The surface this binder covers on the cathepsin L-like proteinase of Fasciola hepatica combines two neighbouring methionines, a cluster of aromatic side chains and loops rich in hydrogen-bonding groups.

Target: AVPDKIDWRESGYVTEVKDQGNCGSCWAFSTTGTMEGQYMKNERTSISFSEQQLVDCSGPWGNNGCSGGLMENAYQYLKQFGLETESSYPYTAVEGQCRYNKQLGVAKVTGYYTVHSGSEVELKNLVGARRPAAVAVDVESDFMMYRSGIYQSQTCSPLRVNHAVLAVGYGTQGGTDYWIVKNSWGTYWGERGYIRMARNRGNMCGIASLASLPMVARFP

Starting design, a helical minibinder of 66 residues: MLRERLEEWFESMSDEDLDDLKRLIEEGSLQAFYALYRENKRKFFEFAREDPELLVRVFREFRRRR

Structure prediction before any mutation:
């Protein structure tokens, strides 16, 4: 059984809020976020992983760099190649040639978990038992203008996910269940880069529609 | 006043960024959001934090005049 509430930021499983800039690389930030949590869980070392490597190098696995991608495609790439750190492969927010250096790879993926599409119960169990999970949500203008509180949207659709983020916890306030979600738009957006999104309200914005969490090991 | 600050901000923006802001507000376009110049993205978050409804209303009024 998982706790009624959890916030993995409090236990060191979540790195600083990042900023994707002018590149549509949210899928890469969602991937590195969940990888960072897994690496901390398994190796007891805080590390910040490279989104730029994923942008530049995972195209042959179906990703489209700054034009989009999927966390699961990134996991498949990482089954064969080691993920480097932010410091060894810095973020530039533009697509470049793959500059992967095998000797600098730190972590790989050996498999991954998913949830039944729309199952917020399974997502709670995944996050509570295994640390932050990569998720996708439908972002509309009200999400972009979010400033604080528990976000409840009248416009988003569970069928139209378009932005990848990271579920880092969950809880309840004043009778309203919520997810704690790390975004990649810097710290000026939302609650210092985070959004609390209504939970158990019909898979709001599709948060449980495309959730995953990788099995992570040291590379090689 | 917040309205006057919004109007000054919109007047400072390029036509390209105004078009991107329009698509962001009216369509929820992530592509347009990512295309906004960094300073204007920060101001969007700043003004949305103060009064998101006024931001949208004043923007729509501004675009009708332009």
């Amino acid at each position: 059984a998982v706790p009624d509430k959890i916030d993995w930021r409090e236990s060191g499983y979540v790195t600083e809020v990042k900023d994707q800039g002018n590149c549509g690389s949210c899928w890469a930030f969602s991937t590195t976020g969940t990888m960072e949590g897994q690496y901390m869980k398994n190796e007891r070392t805080s590390i910040s992983f490279s989104e730029q490597q994923l942008v530049d190098c995972s195209g042959p696995w179906g990703n489209n760099g700054c034009s989009g991608g999927l966390m699961e495609n990134a996991y498949q790439y990482l089954k064969q190649f080691g993920l480097e750190t932010e410091s060894s492969y810095p973020y530039t927010a533009v697509e470049g040639q793959c500059r992967y250096n095998k000797q600098l790879g730190v972590a790989k993926v050996t498999g991954y978990y998913t949830v039944h599409s729309g199952s917020e119960v399974e997502l709670k169990n995944l996050v509570g038992a295994r640390r932050p999970a990569a998720v996708a949500v439908d972002v509309e203008s009200d999400f972009m203008m979010y400033r604080s509180g528990i976000y409840q949207s009248q416009t988003c659709s569970p069928l139209r996910v378009n932005h990848a983020v990271l579920a880092v916890g969950y809880g309840t306030q004043g009778g309203t269940d919520y997810w704690i979600v790390k975004n990649s738009w810097g710290t000026y957006w939302g609650e210092r880069g985070y959004i609390r999104m209504a939970r158990n309200r019909g898979n709001m914005c599709g948060i449980a529609s495309l959730a995953s969490l990788p099995m992570v090991a040291r590379f090689p | 006043m917040l309205r006057e600050r919004l109007e000054e901000w919109f007047e400072s923006m390029s036509d390209e960024d105004l078009d991107d802001l329009k698509r962001l507000i009216e369509e929820g376009s992530l592509q347009a959001f990512y295309a906004l110049y960094r300073e204007n993205k920060r101001k969007f978050f700043e003004f949305a934090r103060e009064d998101p409804e006024l931001l949208v209303r004043v923007f729509r009024e501004f675009r009708r005049r332009r």

All structures and binding changes here are computed predictions, not laboratory observations. Each variant is built on the baseline, the best design so far, and compared with it. Replacements are always in the binder.

Would L24A/F33L/K41R make a stronger or a weaker candidate? L24 and F33 lean on target M144, F33 also meets W185, and K41 hydrogen-bonds to the target's G21 backbone.

Prediction: Stronger, it seems, and this becomes the baseline. A24 only grazes the target, L33 keeps both partners, and R41 rests against G21. Binder Y34 gains packing and a hydrogen bond with target W185. Smaller side chains may let the helices settle better.

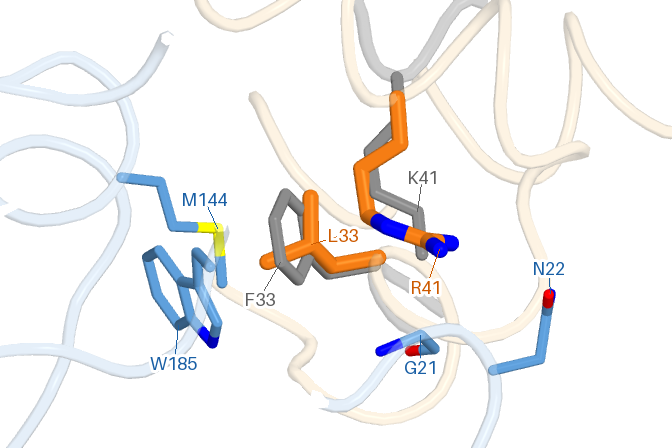
F33L/K41R beside target G21, N22, M144 and W185, with old side chains gray, new ones orange and target residues blue. The close-ups each come from a single predicted structure, whose polar contacts are dashed; the text follows the consensus of the predictions, so the two can differ.

Does binding survive K22R/R38N/P52A intact? Only P52 has a steady partner, target R147.

Prediction: No, it weakens greatly, and no reliable bound arrangement emerges. Losing proline might disturb its helix, but the contacts identify no cause.

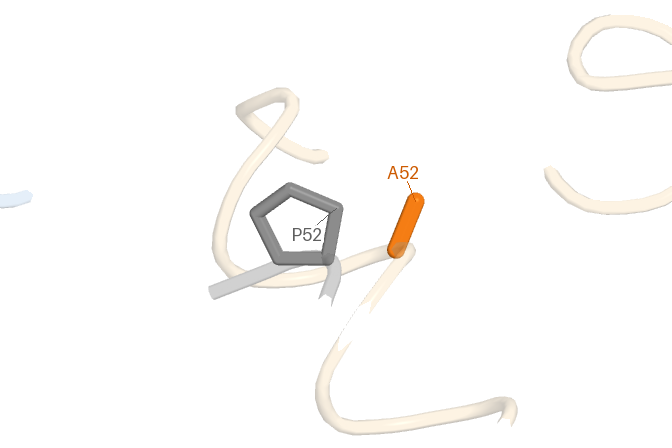
P52A with the binder models superimposed and no target residue close enough to draw.

What is the binding consequence of L54E/R63M? Both residues sit in the fifth helix, without lasting target contact.

Prediction: Slightly enhanced binding, so both replacements stay. Neither new residue engages the target, leaving the gain unexplained.

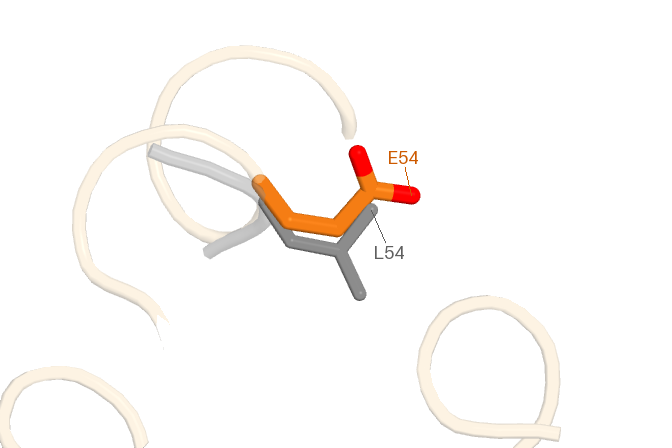
L54E, with no target residue close enough to draw.

How does E26D/L33F/P52A affect binding? E26 has no steady partner, L33 touches target M144 and W185, and P52 meets target R147.

Prediction: Unfavourably: binding suffers, and the baseline stands. F33 keeps the same partners, while A52 shifts to target M145. Binder E50 loses its backbone hydrogen bond to R147 and binder E46 leaves target Y188, so a shift around the fourth helix may be responsible.

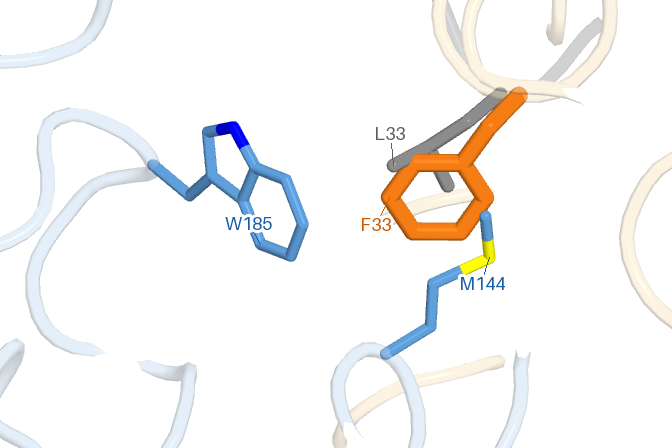
L33F beside target M144 and W185.

Would L33F/R41K be a stronger or a weaker candidate? L33 lies against target M144 and W185, and R41 against target G21.

Prediction: Neither; it seems about equivalent and is not adopted. F33 covers the same residues and K41 hydrogen-bonds to G21, while binder Y34 loses its bond to W185. Since undoing these two replacements changes little, L24A may explain the first variant's gain.

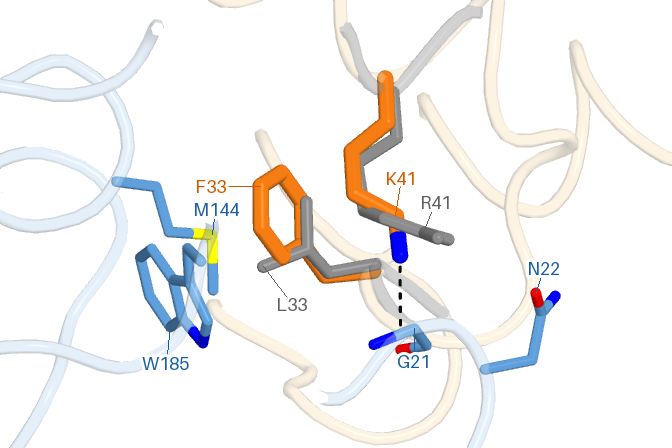
L33F/R41K beside target G21, N22, M144 and W185.

Does binding hold up under W9F/Q31E/R38N? These residues, in the first, third and fourth helices, make no persistent target contact.

Prediction: Yes, and it improves slightly, giving a new baseline. N38 brushes target G21 and N22, and binder R41 gains a hydrogen bond to the G21 backbone. A better fit against that loop is plausible, though no replacement can be credited individually.

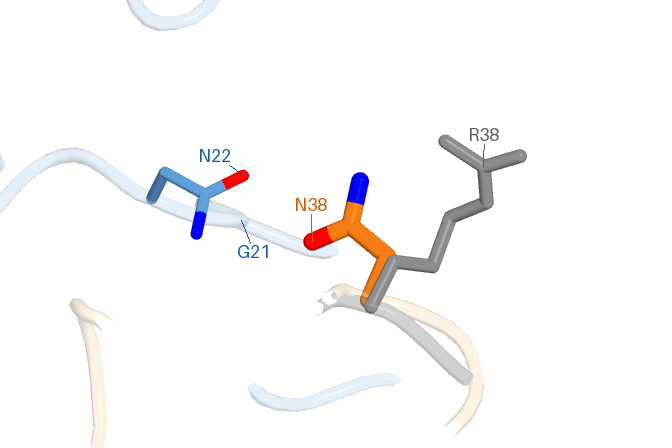
R38N beside target G21 and N22.

What does D20N mean for binding? Binder D20 sits in the second helix with no steady target partner.

Prediction: Enhanced binding, and the replacement is kept. N20 makes no steady contact either, but binder R49 now lies against target Y188 and gives up a hydrogen bond to G190. Removing a negative charge may help indirectly; the contacts do not show how.

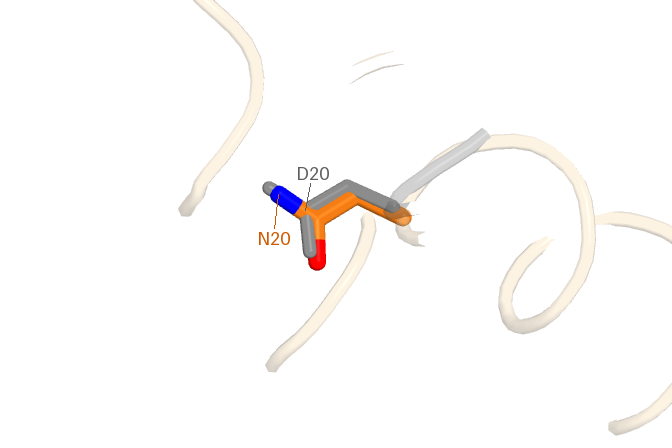
D20N, with no target residue close enough to draw.

What effect does G28I/L30Y/A48V have? Loop residue G28 skims the target around S141, L30 nestles among target V139, M144, N162 and W185, and A48 touches target M145.

Prediction: Very unfavourable: binding suffers badly, and the binder cannot be placed with confidence. All three replacements add bulk, which probably crowds a close-fitting interface.

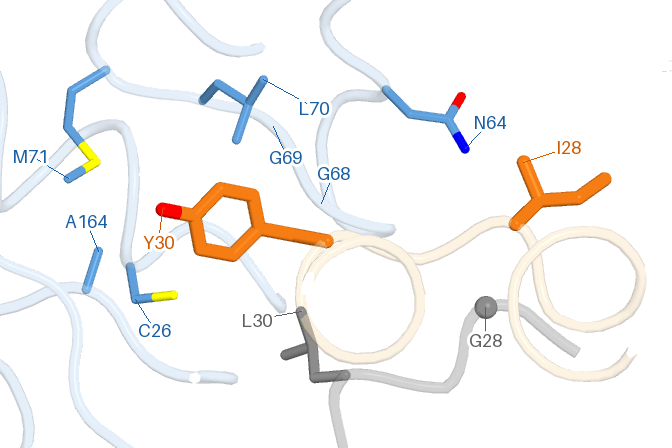
L30Y/G28I with the binder models superimposed, near target C26, N64, G68, G69, L70, M71 and A164.

Is L33V/Y34Q/N38Y a stronger or a weaker candidate? L33 touches target M144 and W185, Y34 hydrogen-bonds to target Q20, H163 and W185, and N38 grazes target G21 and N22.

Prediction: Much weaker, it seems. V33 no longer reaches W185, and Y38 makes only glancing contact. Q34 bonds to target N22 and G24 but loses Q20, H163 and W185. Giving up tyrosine's combination of ring and hydroxyl probably costs more than a new salt bridge from binder R41 to target D19 returns.

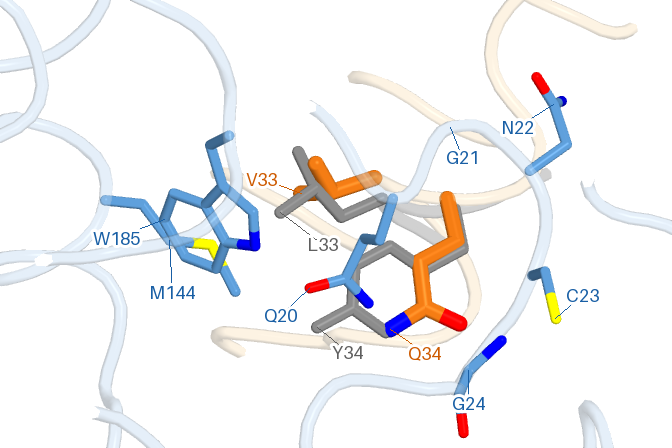
Y34Q/L33V beside target Q20, N22, G24, M144 and W185.

Does binding survive R49M/V56R intact? R49 lies along target R147 and Y188 and hydrogen-bonds to the T187 and Y188 backbones, while V56 touches target M145.

Prediction: No, it weakens sharply. M49 still meets R147, but its side chain cannot donate those hydrogen bonds. R56 bonds to target S141 while bringing a charge beside nonpolar M145. Either change could be costly.

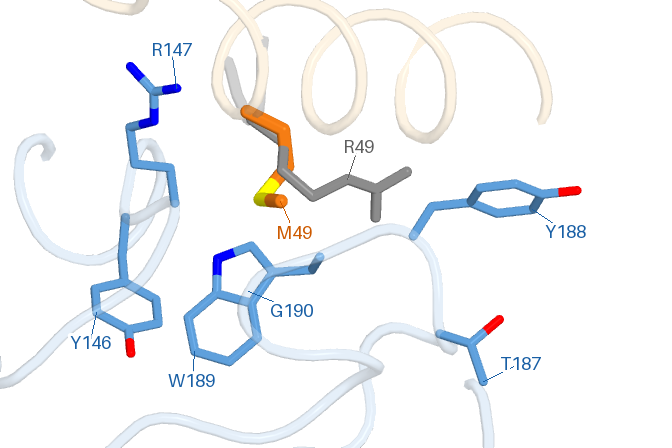
R49M beside target R147, T187, Y188 and G190.

What is the binding consequence of L33F/N38R/R41K? L33 meets target M144 and W185, N38 brushes target G21 and N22, and R41 both touches and hydrogen-bonds to G21.

Prediction: Reduced binding. R38 finds no steady partner, and binder Y34 and L36 lose their backbone hydrogen bonds to N22. L33F/R41K was about neutral on an earlier baseline, so suspicion falls on N38R.

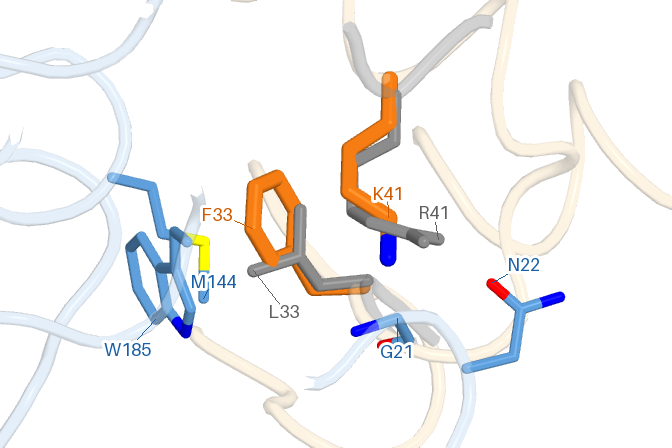
L33F/R41K beside target G21, N22, M144 and W185.

How does G28M/L36M/A48T affect binding? G28 lightly touches the target around S141, the L36 backbone bonds to target N22, and A48 rests on target M145.

Prediction: Very unfavourably: binding suffers greatly. M36 and T48 preserve the old contacts, but M28 presses against target E140 and S141, and binder I25 loses its backbone hydrogen bond to S141. The loop may need glycine's small size or flexibility.

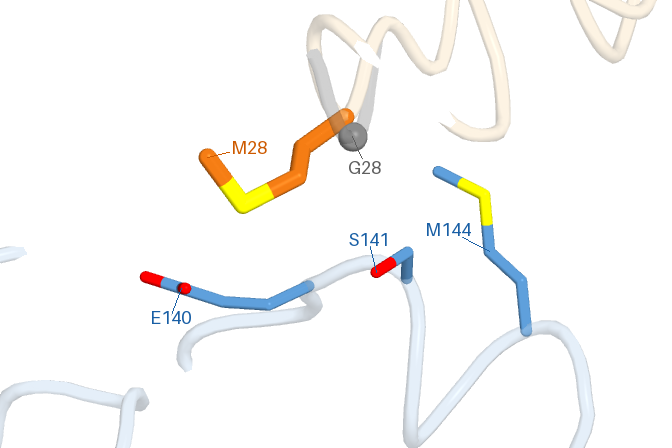
G28M beside target E140, S141 and M144.

Would A35Y/R41Q/F45I be stronger or weaker? A35 grazes target N22, R41 holds target G21, and F45 sits against target W185, Y188 and W189.

Prediction: Far weaker, it seems, with no dependable model of the complex. Isoleucine may be a poor substitute for a flat ring in that aromatic cluster, though the other replacements could contribute.

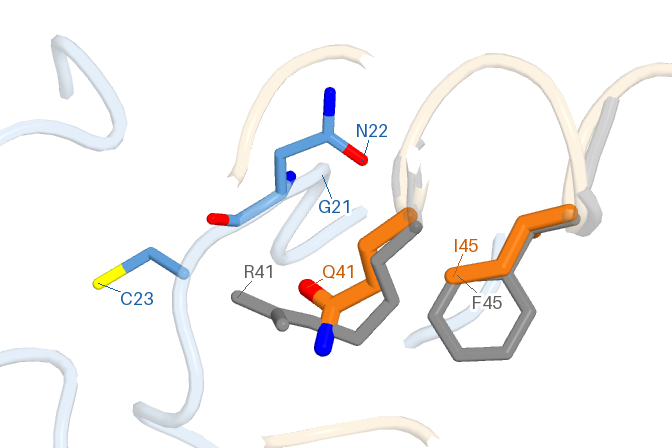
R41Q/F45I with the binder models superimposed, near target G21, N22 and C23.

Does binding withstand N38E? N38 sits at the rim, just touching target G21 and N22.

Prediction: Yes, essentially intact, and the baseline keeps N38. E38 fits more closely against both residues and hydrogen-bonds to the N22 backbone. Repulsion from nearby target D19 may cancel that benefit.

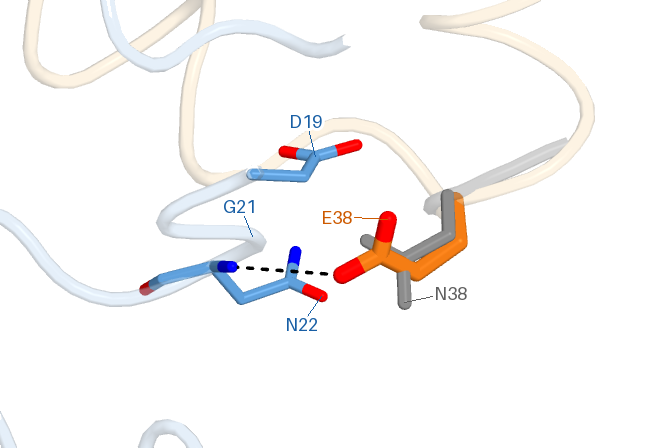
N38E beside target D19, G21 and N22.

What does E27Y/R49E/L55Q mean for binding? E27 and L55 skim target E140 and M145 respectively, while R49 engages target R147, T187 and Y188.

Prediction: Greatly reduced binding, with the binder's placement uncertain. Glutamate at position 49 cannot donate arginine's hydrogen bonds and might be repelled by backbone carbonyls, although its effect is not isolated.

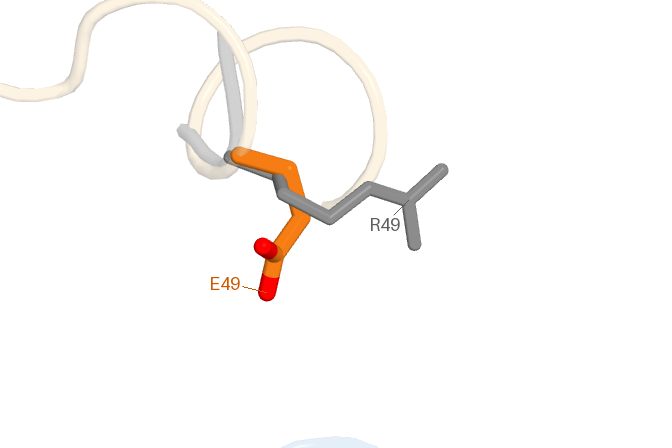
R49E with the binder models superimposed and no target residue close enough to draw.

The best design overall is the baseline reached with D20N, carrying W9F/D20N/L24A/Q31E/F33L/R38N/K41R/L54E/R63M. It is predicted to bind far better than the start, with a confidently modelled interface.

Final design: MLRERLEEFFESMSDEDLDNLKRAIEEGSLEALYALYNENRRKFFEFAREDPEELVRVFREFMRRR

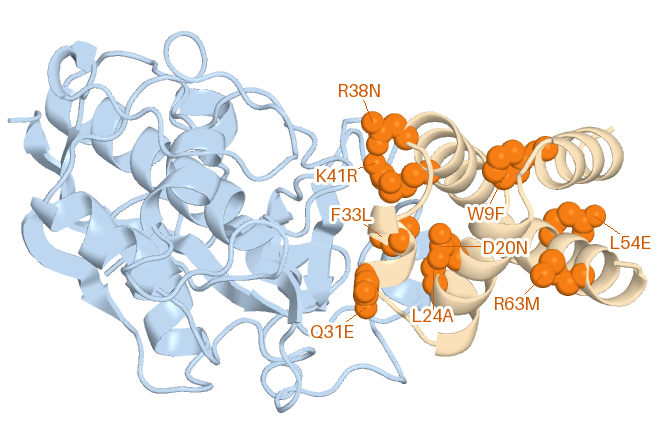
The final complex, with the target pale blue, the binder pale orange and side chains that differ from the start as orange spheres.

For this target, the predictions favour a compact nonpolar centre: binder L30 and L33 over target M144 and W185, and binder F44, A48 and V56 around target M145. Position 33 appears to accept phenylalanine too. Around that centre, they favour a tyrosine at 34 bonding to target Q20, H163 and W185, an aromatic ring at 45 against target W185, Y188 and W189, and an arginine at 49 reaching the target's T187 and Y188 backbones.

At the edges, the predictions lean towards alanine at 24, glycine at 28, and asparagine or glutamate over arginine at 38. They argue against added bulk at 28, 30 and 48, a charge at 56, or removing Y34, F45 or R49, although each warning rests on combined replacements. Every predicted gain leaves those three anchors in place, and several come from changes at the rim or away from the interface.